# A helical minibinder against translation initiation factor IF-1

The starting design is an 82-residue minibinder whose four helices sit against a strand and neighbouring loops of its target, translation initiation factor IF-1.

Target: MKLAKEEAIEVEGVILEALPNAMFRVELETGHVILAYVSGKMRMNFIKIVPGDRVKVELSPYDLTRGRIIYRMK

Starting design: MTFKELARELGLDPEELLRKIRELPRTPRIRRLIRRIERRYERRAERARRRGASAREVAKIHVYGQYKATAKARELAEREAR

A model of the two together, with the target as the first chain:
């Protein structure tokens, strides 16, 4: 489902593991572990994500258990 | 909207809140207490959504729930450390 940018909660996290179908388990800085997928922009730019990477994630306020990875932090 | 912006709108210090979250011992009792409080606020957030609350208001309910859960969990941890 597509969410307007102003409606998403941005939060930082760390990649715990890669899962099938370009999904990742991410530990958020809030201590929660969620399931996240990579944004289309990152896939188009061939951004590789591995366990231990720090990322920025968009969460829907209506489903905090899933998110979209929008940025890999340095 | 960021987690930190939402915390500030609630009158909270986002850096202090995140520090307190990181410092919590994650014993089974602490985990159960956190989950119980978070579920309470998840129910509040769902009710607010049904009544037409904005995405920002729903998000604030969740952030406030994390704050309350963390505060209660820290009280328990301090009692057990004595």
């Amino acid at each position: 489902m597509k969410l307007a940018k102003e409606e998403a909660i941005e939060v930082e996290g760390v990649i715990l593991e890669a899962l099938p179908n370009a999904m990742f388990r991410v530990e958020l800085e809030t201590g929660h572990v969620i399931l996240a997928y990579v944004s289309g922009k990152m896939r188009m730019n061939f951004i590789k994500i591995v366990p231990g990477d720090r990322v920025k994630v968009e969460l829907s306020p209506y489903d905090l258990t899933r998110g979209r990875i929008i940025y890999r932090m340095k | 909207m960021t987690f930190k912006e939402l915390a500030r709108e609630l009158g909270l210090d986002p850096e202090e809140l995140l520090r307190k979250i990181r410092e919590l011992p994650r014993t089974p009792r602490i985990r159960r207490l956190i989950r119980r409080i978070e579920r309470r606020y998840e129910r509040r957030a769902e009710r607010a959504r049904r009544r037409g609350a904005s995405a920002r208001e729903v998000a604030k309910i969740h952030v406030y729930g994390q704050y309350k859960a963390t505060a209660k969990a820290r009280e328990l941890a301090e009692r057990e450390a004595r």

All structures and outcomes here are computed predictions, plausible but untested by experiment.

Binder Met1 and Phe3 form backbone hydrogen bonds along the target strand from Ala8 to Glu10, while binder Leu6 and Ala59 cover target Ile9. Helix 2 rests on target Glu29 and Thr30. Helices 3 and 4 reach target His32 and the loop carrying Pro61, Tyr62 and Leu64.

## Around target Glu29 and His32

K4R+R51E+R82Q is predicted to bind more tightly than the starting design. Binder Lys4 has no lasting contact, whereas Arg4 forms a salt bridge with target Glu29. Positions 51 and 82 engage the target neither before nor after, so the bridge is the likeliest cause, though it is not tested alone. All three substitutions enter the parent sequence, the best design so far, on which new variants are built.

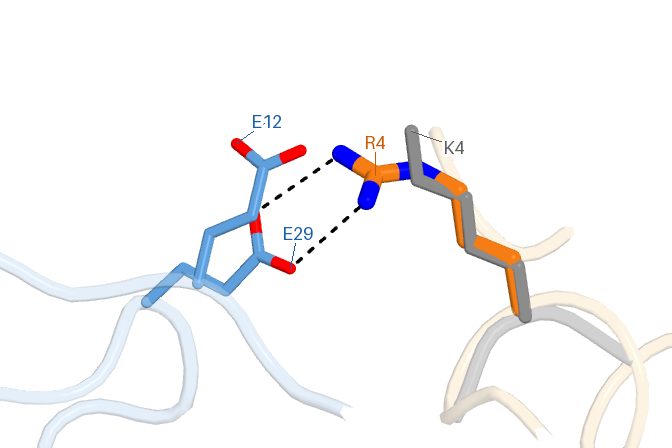
K4R near target Glu12 and Glu29, with the old side chain gray, the new one orange and target residues blue. The close-ups each come from a single predicted structure, whose polar contacts are dashed; some don't hold up in repeat predictions, and the text doesn't count them.

E38I is predicted to bind more weakly than the parent sequence. Binder Glu38 hydrogen-bonds to target His32, while isoleucine can only lean against the ring. Binder Gln66 switches from packing against that histidine to hydrogen-bonding with it, apparently without making up the loss. Glu38 stays.

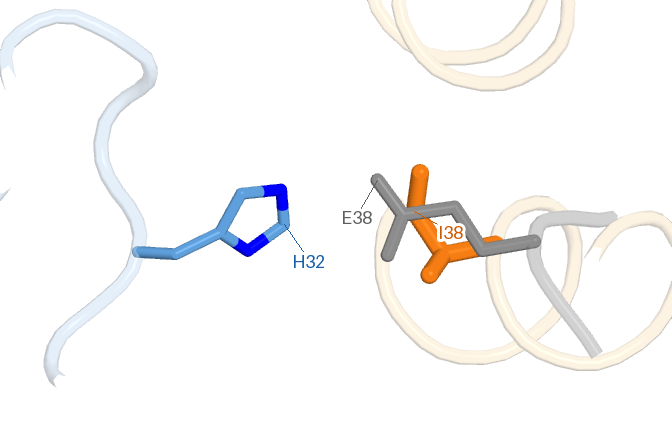
E38I beside target His32.

With L18Y, predicted binding is far weaker. Binder Leu18 lies against target Glu29, but the tyrosine variant cannot be placed reliably, so its contacts are unknown. A large ring ending in a hydroxyl may suit this site poorly, and leucine is retained.

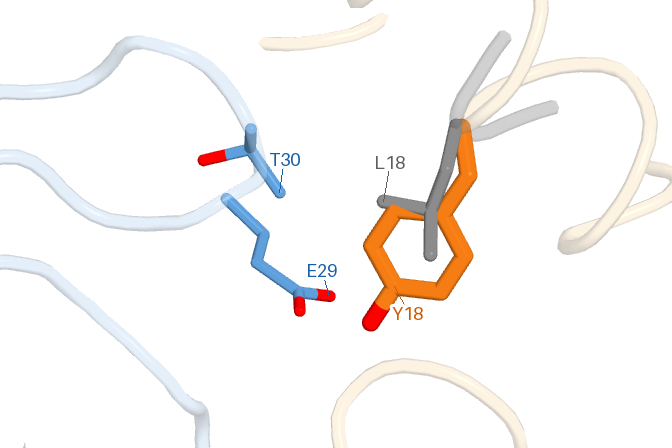
L18Y beside target Glu29 and Thr30.

## The target strand and its flanking loops

T2S+R56E+H62E is expected to bind much more weakly and is set aside. In the parent sequence, Thr2 grazes target Glu10, Arg56 forms a salt bridge with target Glu7, and His62 hydrogen-bonds to the backbone of target Pro61 while touching Leu64. No dependable complex emerges for the variant. Glutamate can neither pair with another acid nor normally donate a hydrogen bond, so either new carboxylate could be responsible.

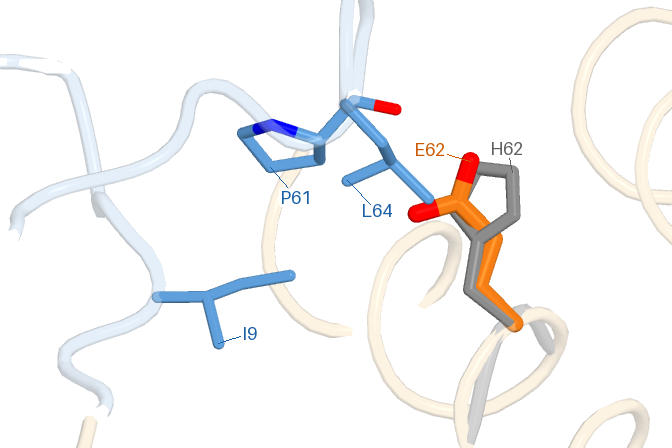
H62E laid onto the earlier design's pose, with target Ile9, Pro61 and Leu64.

L18N is predicted to bind far more weakly and is dropped. Leucine's packing against target Glu29 gives way to an uncertain arrangement. Asparagine is similar in size but polar, which suggests that binder position 18 needs a nonpolar surface.

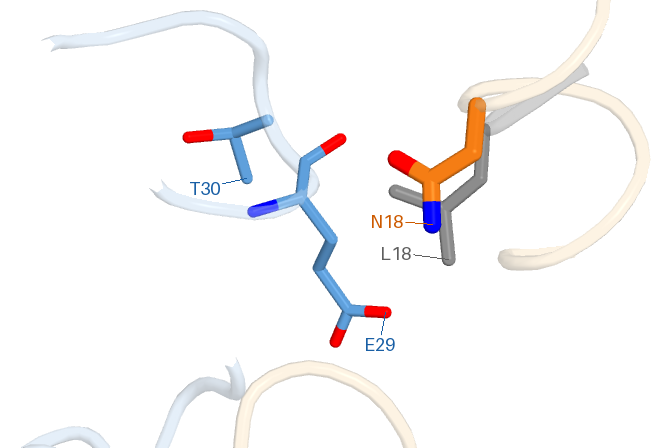
L18N laid onto the earlier design's pose, with target Glu29 and Thr30.

For R4I+E38H+R49K, modelled binding is much weaker, and the parent sequence stands. The substitutions alter the binder's partners for target Glu29, His32 and Tyr62, respectively, and leave no trustworthy placement. Isoleucine cannot keep the Arg4 salt bridge, but the three effects cannot be separated.

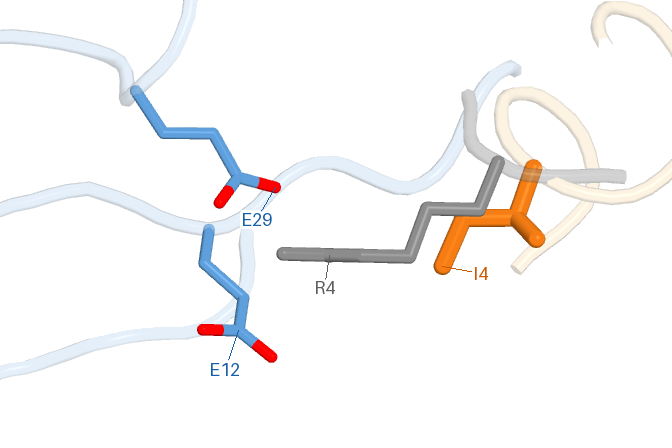
R4I superimposed on the earlier design's pose, with target Glu12 and Glu29.

L18R is also predicted to bind far more weakly. Arginine might seem a natural partner for target Glu29, yet the variant finds no convincing position. A glutamate has nonpolar methylene groups as well as a charge, and binder Leu18, which stays, probably makes use of that surface.

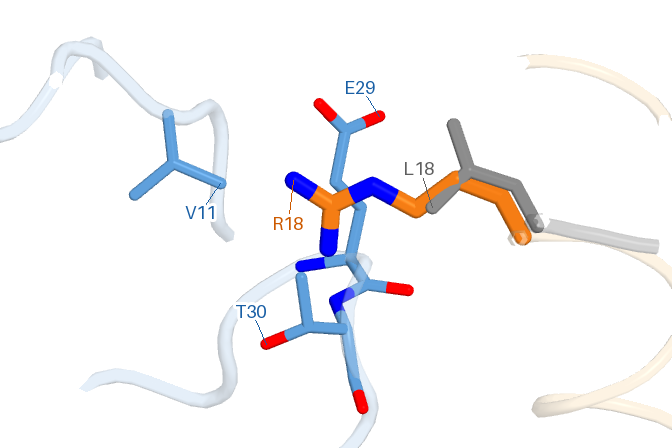
L18R laid onto the earlier design's pose, with target Val11, Glu29 and Thr30.

F3I+R4E+E38L sharply weakens predicted binding and is not kept. In the parent sequence, Phe3 bonds to the target strand and covers Thr30, Arg4 pairs with target Glu29, and Glu38 bonds to target His32. The new contacts cannot be resolved. Lost aromatic packing, charge repulsion and a missing hydrogen bond could each contribute.

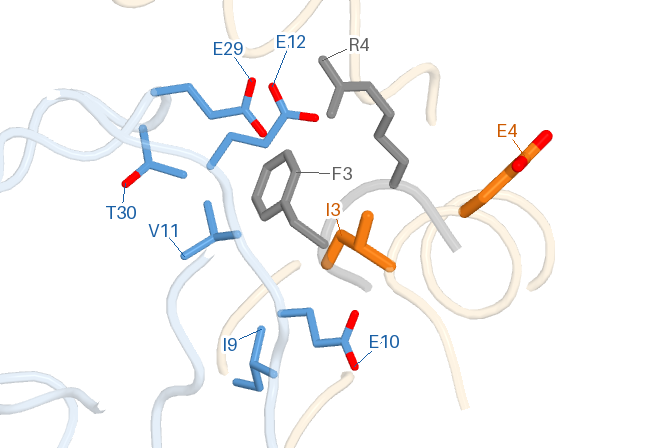
F3I and R4E laid onto the earlier design's pose, with target Ile9 to Glu12, Glu29 and Thr30.

M1I+E38R+R49V is computed to bind much more weakly. Binder Ile1 keeps the backbone hydrogen bonds but loses methionine's packing against target Glu7, Ala8 and Ile9. Binder Arg38 still bonds to target His32, and binder Val49 still touches target Tyr62. Among other shifts, binder Arg26 gains a salt bridge with target Glu27, and binder Gln66 leaves target His32 for the backbone of Thr30. The lost methionine packing may matter, although the contacts do not clearly explain so large a drop. The parent sequence is unchanged.

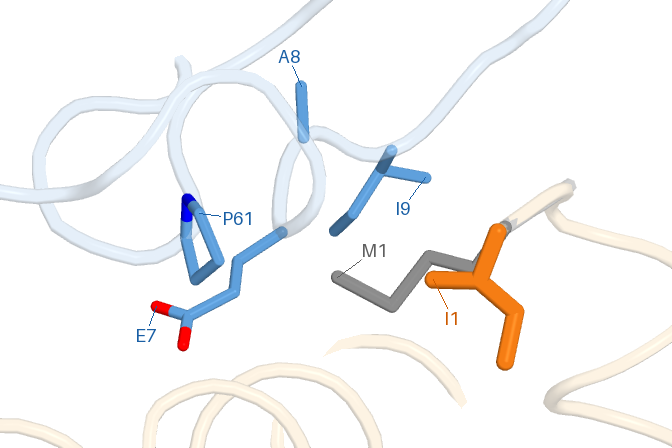
M1I with target Glu7, Ala8, Ile9 and Pro61.

## On and beyond the target Thr30 patch

E42A is predicted to bind more tightly and joins the parent sequence. Neither glutamate nor alanine at binder position 42 holds a contact with the target, so contacts do not explain the gain. Alanine may stabilize helix 3, or removing a negative charge may help against an acidic site.

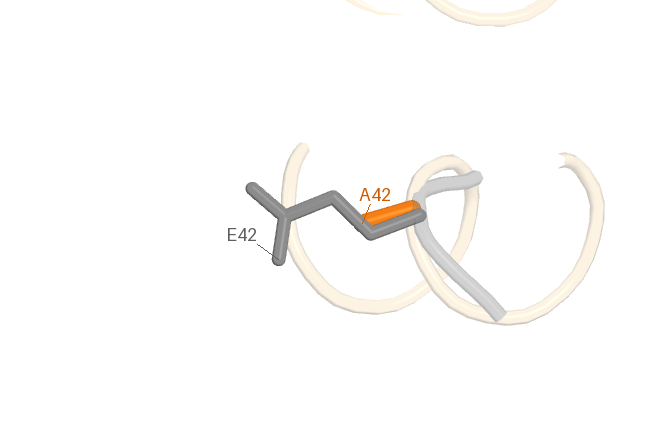
E42A, with no target residue close enough to be drawn.

L18F leaves predicted binding about the same. Binder Leu18 now touches both target Glu29 and Thr30. Phenylalanine keeps only Glu29, while binder Arg4 gains a salt bridge with target Glu12. Tolerance of this ring suggests that tyrosine's difficulty lies in its hydroxyl, although the two are tested in slightly different parent sequences. Leu18 is carried forward.

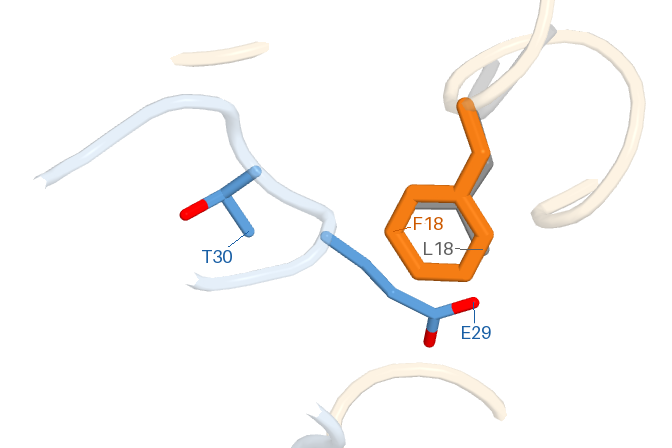
L18F beside target Glu29 and Thr30.

With Q66L, the design is predicted to bind more tightly. Binder Gln66 rests against target Thr30 and His32, whereas leucine touches only Thr30. A nonpolar side chain plausibly suits the threonine methyl group and avoids the cost of partly burying an amide. Leu66 enters the parent sequence.

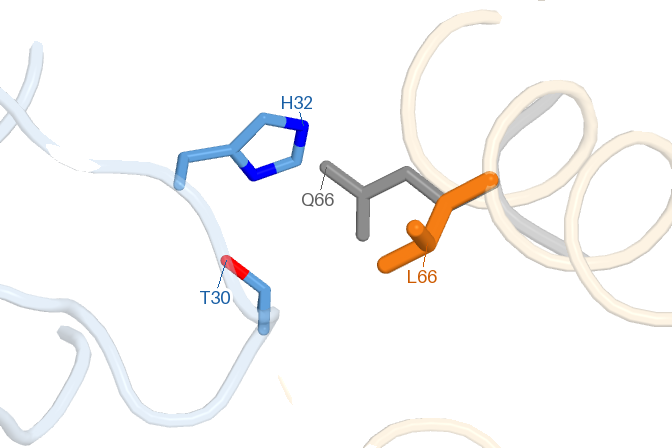
Q66L beside target Thr30 and His32.

## The target Tyr62 and Thr30 loops

L6Y+L18E+R49P is expected to bind far more weakly and is discarded. In the parent sequence, Leu6 covers target Ile9, Leu18 meets target Glu29 and Thr30, and Arg49 lies against target Tyr62. The variant has no reliable docking arrangement. Tyrosine may crowd the strand, glutamate may repel target Glu29, and proline may distort helix 3.

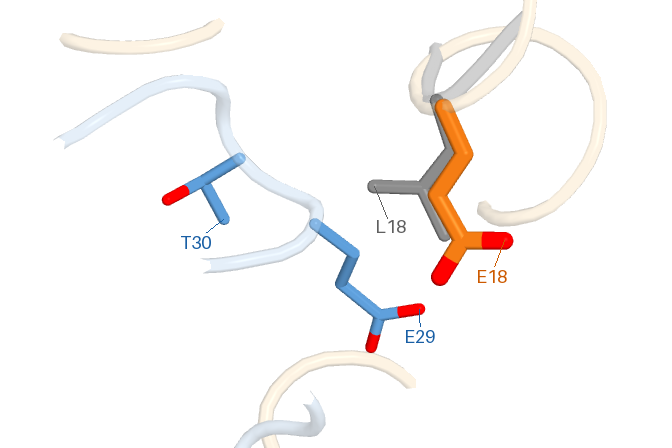
L18E laid onto the earlier design's pose, with target Glu29 and Thr30.

R4E+E38R+A55F gives much weaker predicted binding and is not adopted. In the parent sequence, Arg4 bridges target Glu12 and Glu29, Glu38 bonds to target His32, and Ala55 sits against target Glu7. Where the variant sits is uncertain. Repulsion at position 4 and crowding at position 55 are reasonable suspects, but the charge reversal at position 38 may also count.

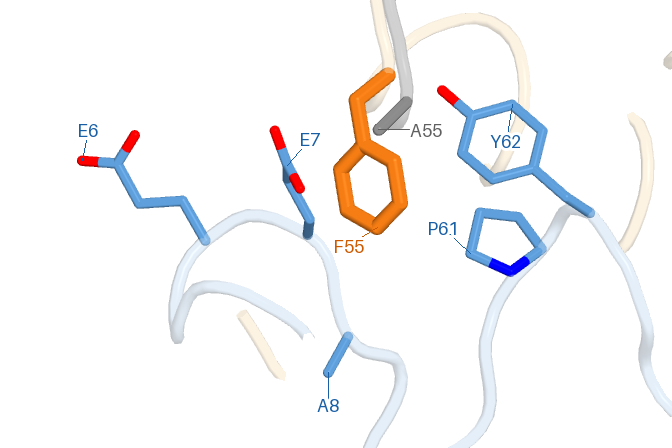
A55F with target Glu6, Glu7, Ala8, Pro61 and Tyr62.

A59H is predicted to bind more weakly. Histidine keeps alanine's packing against target Ile9 and Pro61 and adds a hydrogen bond to the backbone of target Glu7. However, binder Met1 and His62 lose their hydrogen bonds to target Ala8 and Pro61, respectively, and binder Val58 loses target Tyr62. The larger side chain seems to wedge its neighbours away, and Ala59 stays.

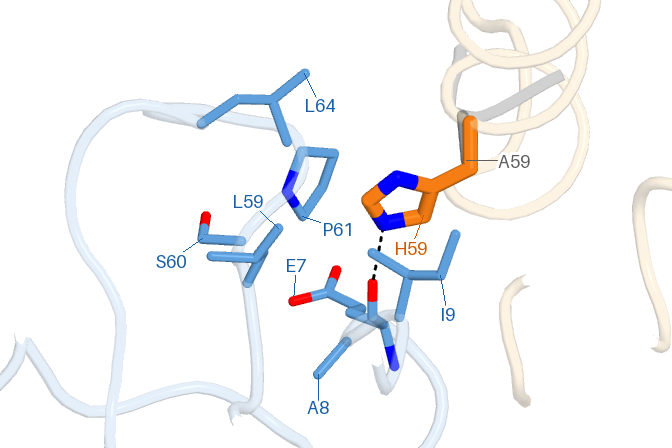
A59H among target residues including Glu7, Ile9 and Pro61.

For I21H, the prediction is far weaker binding, so isoleucine remains. Binder Ile21 packs against target Thr30, and histidine trades this for a hydrogen bond to that residue's backbone. The bond probably cannot repay the lost nonpolar contact and the cost of stripping water from histidine.

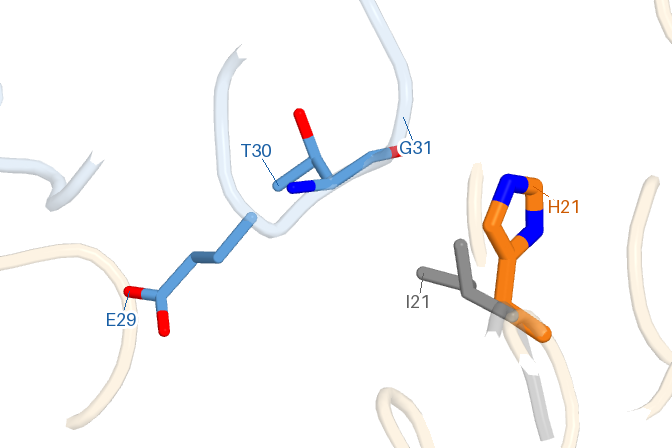
I21H with target Glu29, Thr30 and Gly31.

## The whole interface

The best design carries K4R+E42A+R51E+Q66L+R82Q. It is predicted to bind far more tightly than the starting design, with a confidently modelled interface.

Best design: MTFRELARELGLDPEELLRKIRELPRTPRIRRLIRRIERRYARRAERARREGASAREVAKIHVYGLYKATAKARELAEREAQ

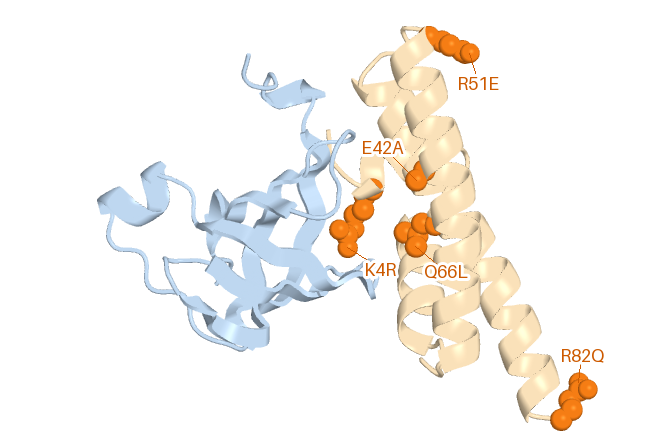
The final complex, with the target pale blue, the binder pale orange and side chains that differ from the start as orange spheres.

The predictions favor a binder that pairs its backbone with the target strand through Met1 and Phe3, with Leu6 covering target Ile9. Around target Glu29 and Thr30, they favor nonpolar binder side chains: leucine or phenylalanine at 18, isoleucine at 21 and leucine at 66. Alanine suits the close fit at binder position 59 and is also preferred over glutamate at 42.

The favored polar contacts join binder Arg4 to target Glu12 and Glu29, binder Glu38 to target His32, and binder His62 to the backbone of target Pro61, though only Glu38 is tested alone. The predictions argue against polar side chains at 18, probably against new acids facing the target's glutamates, and against gaining a hydrogen bond at the expense of close packing.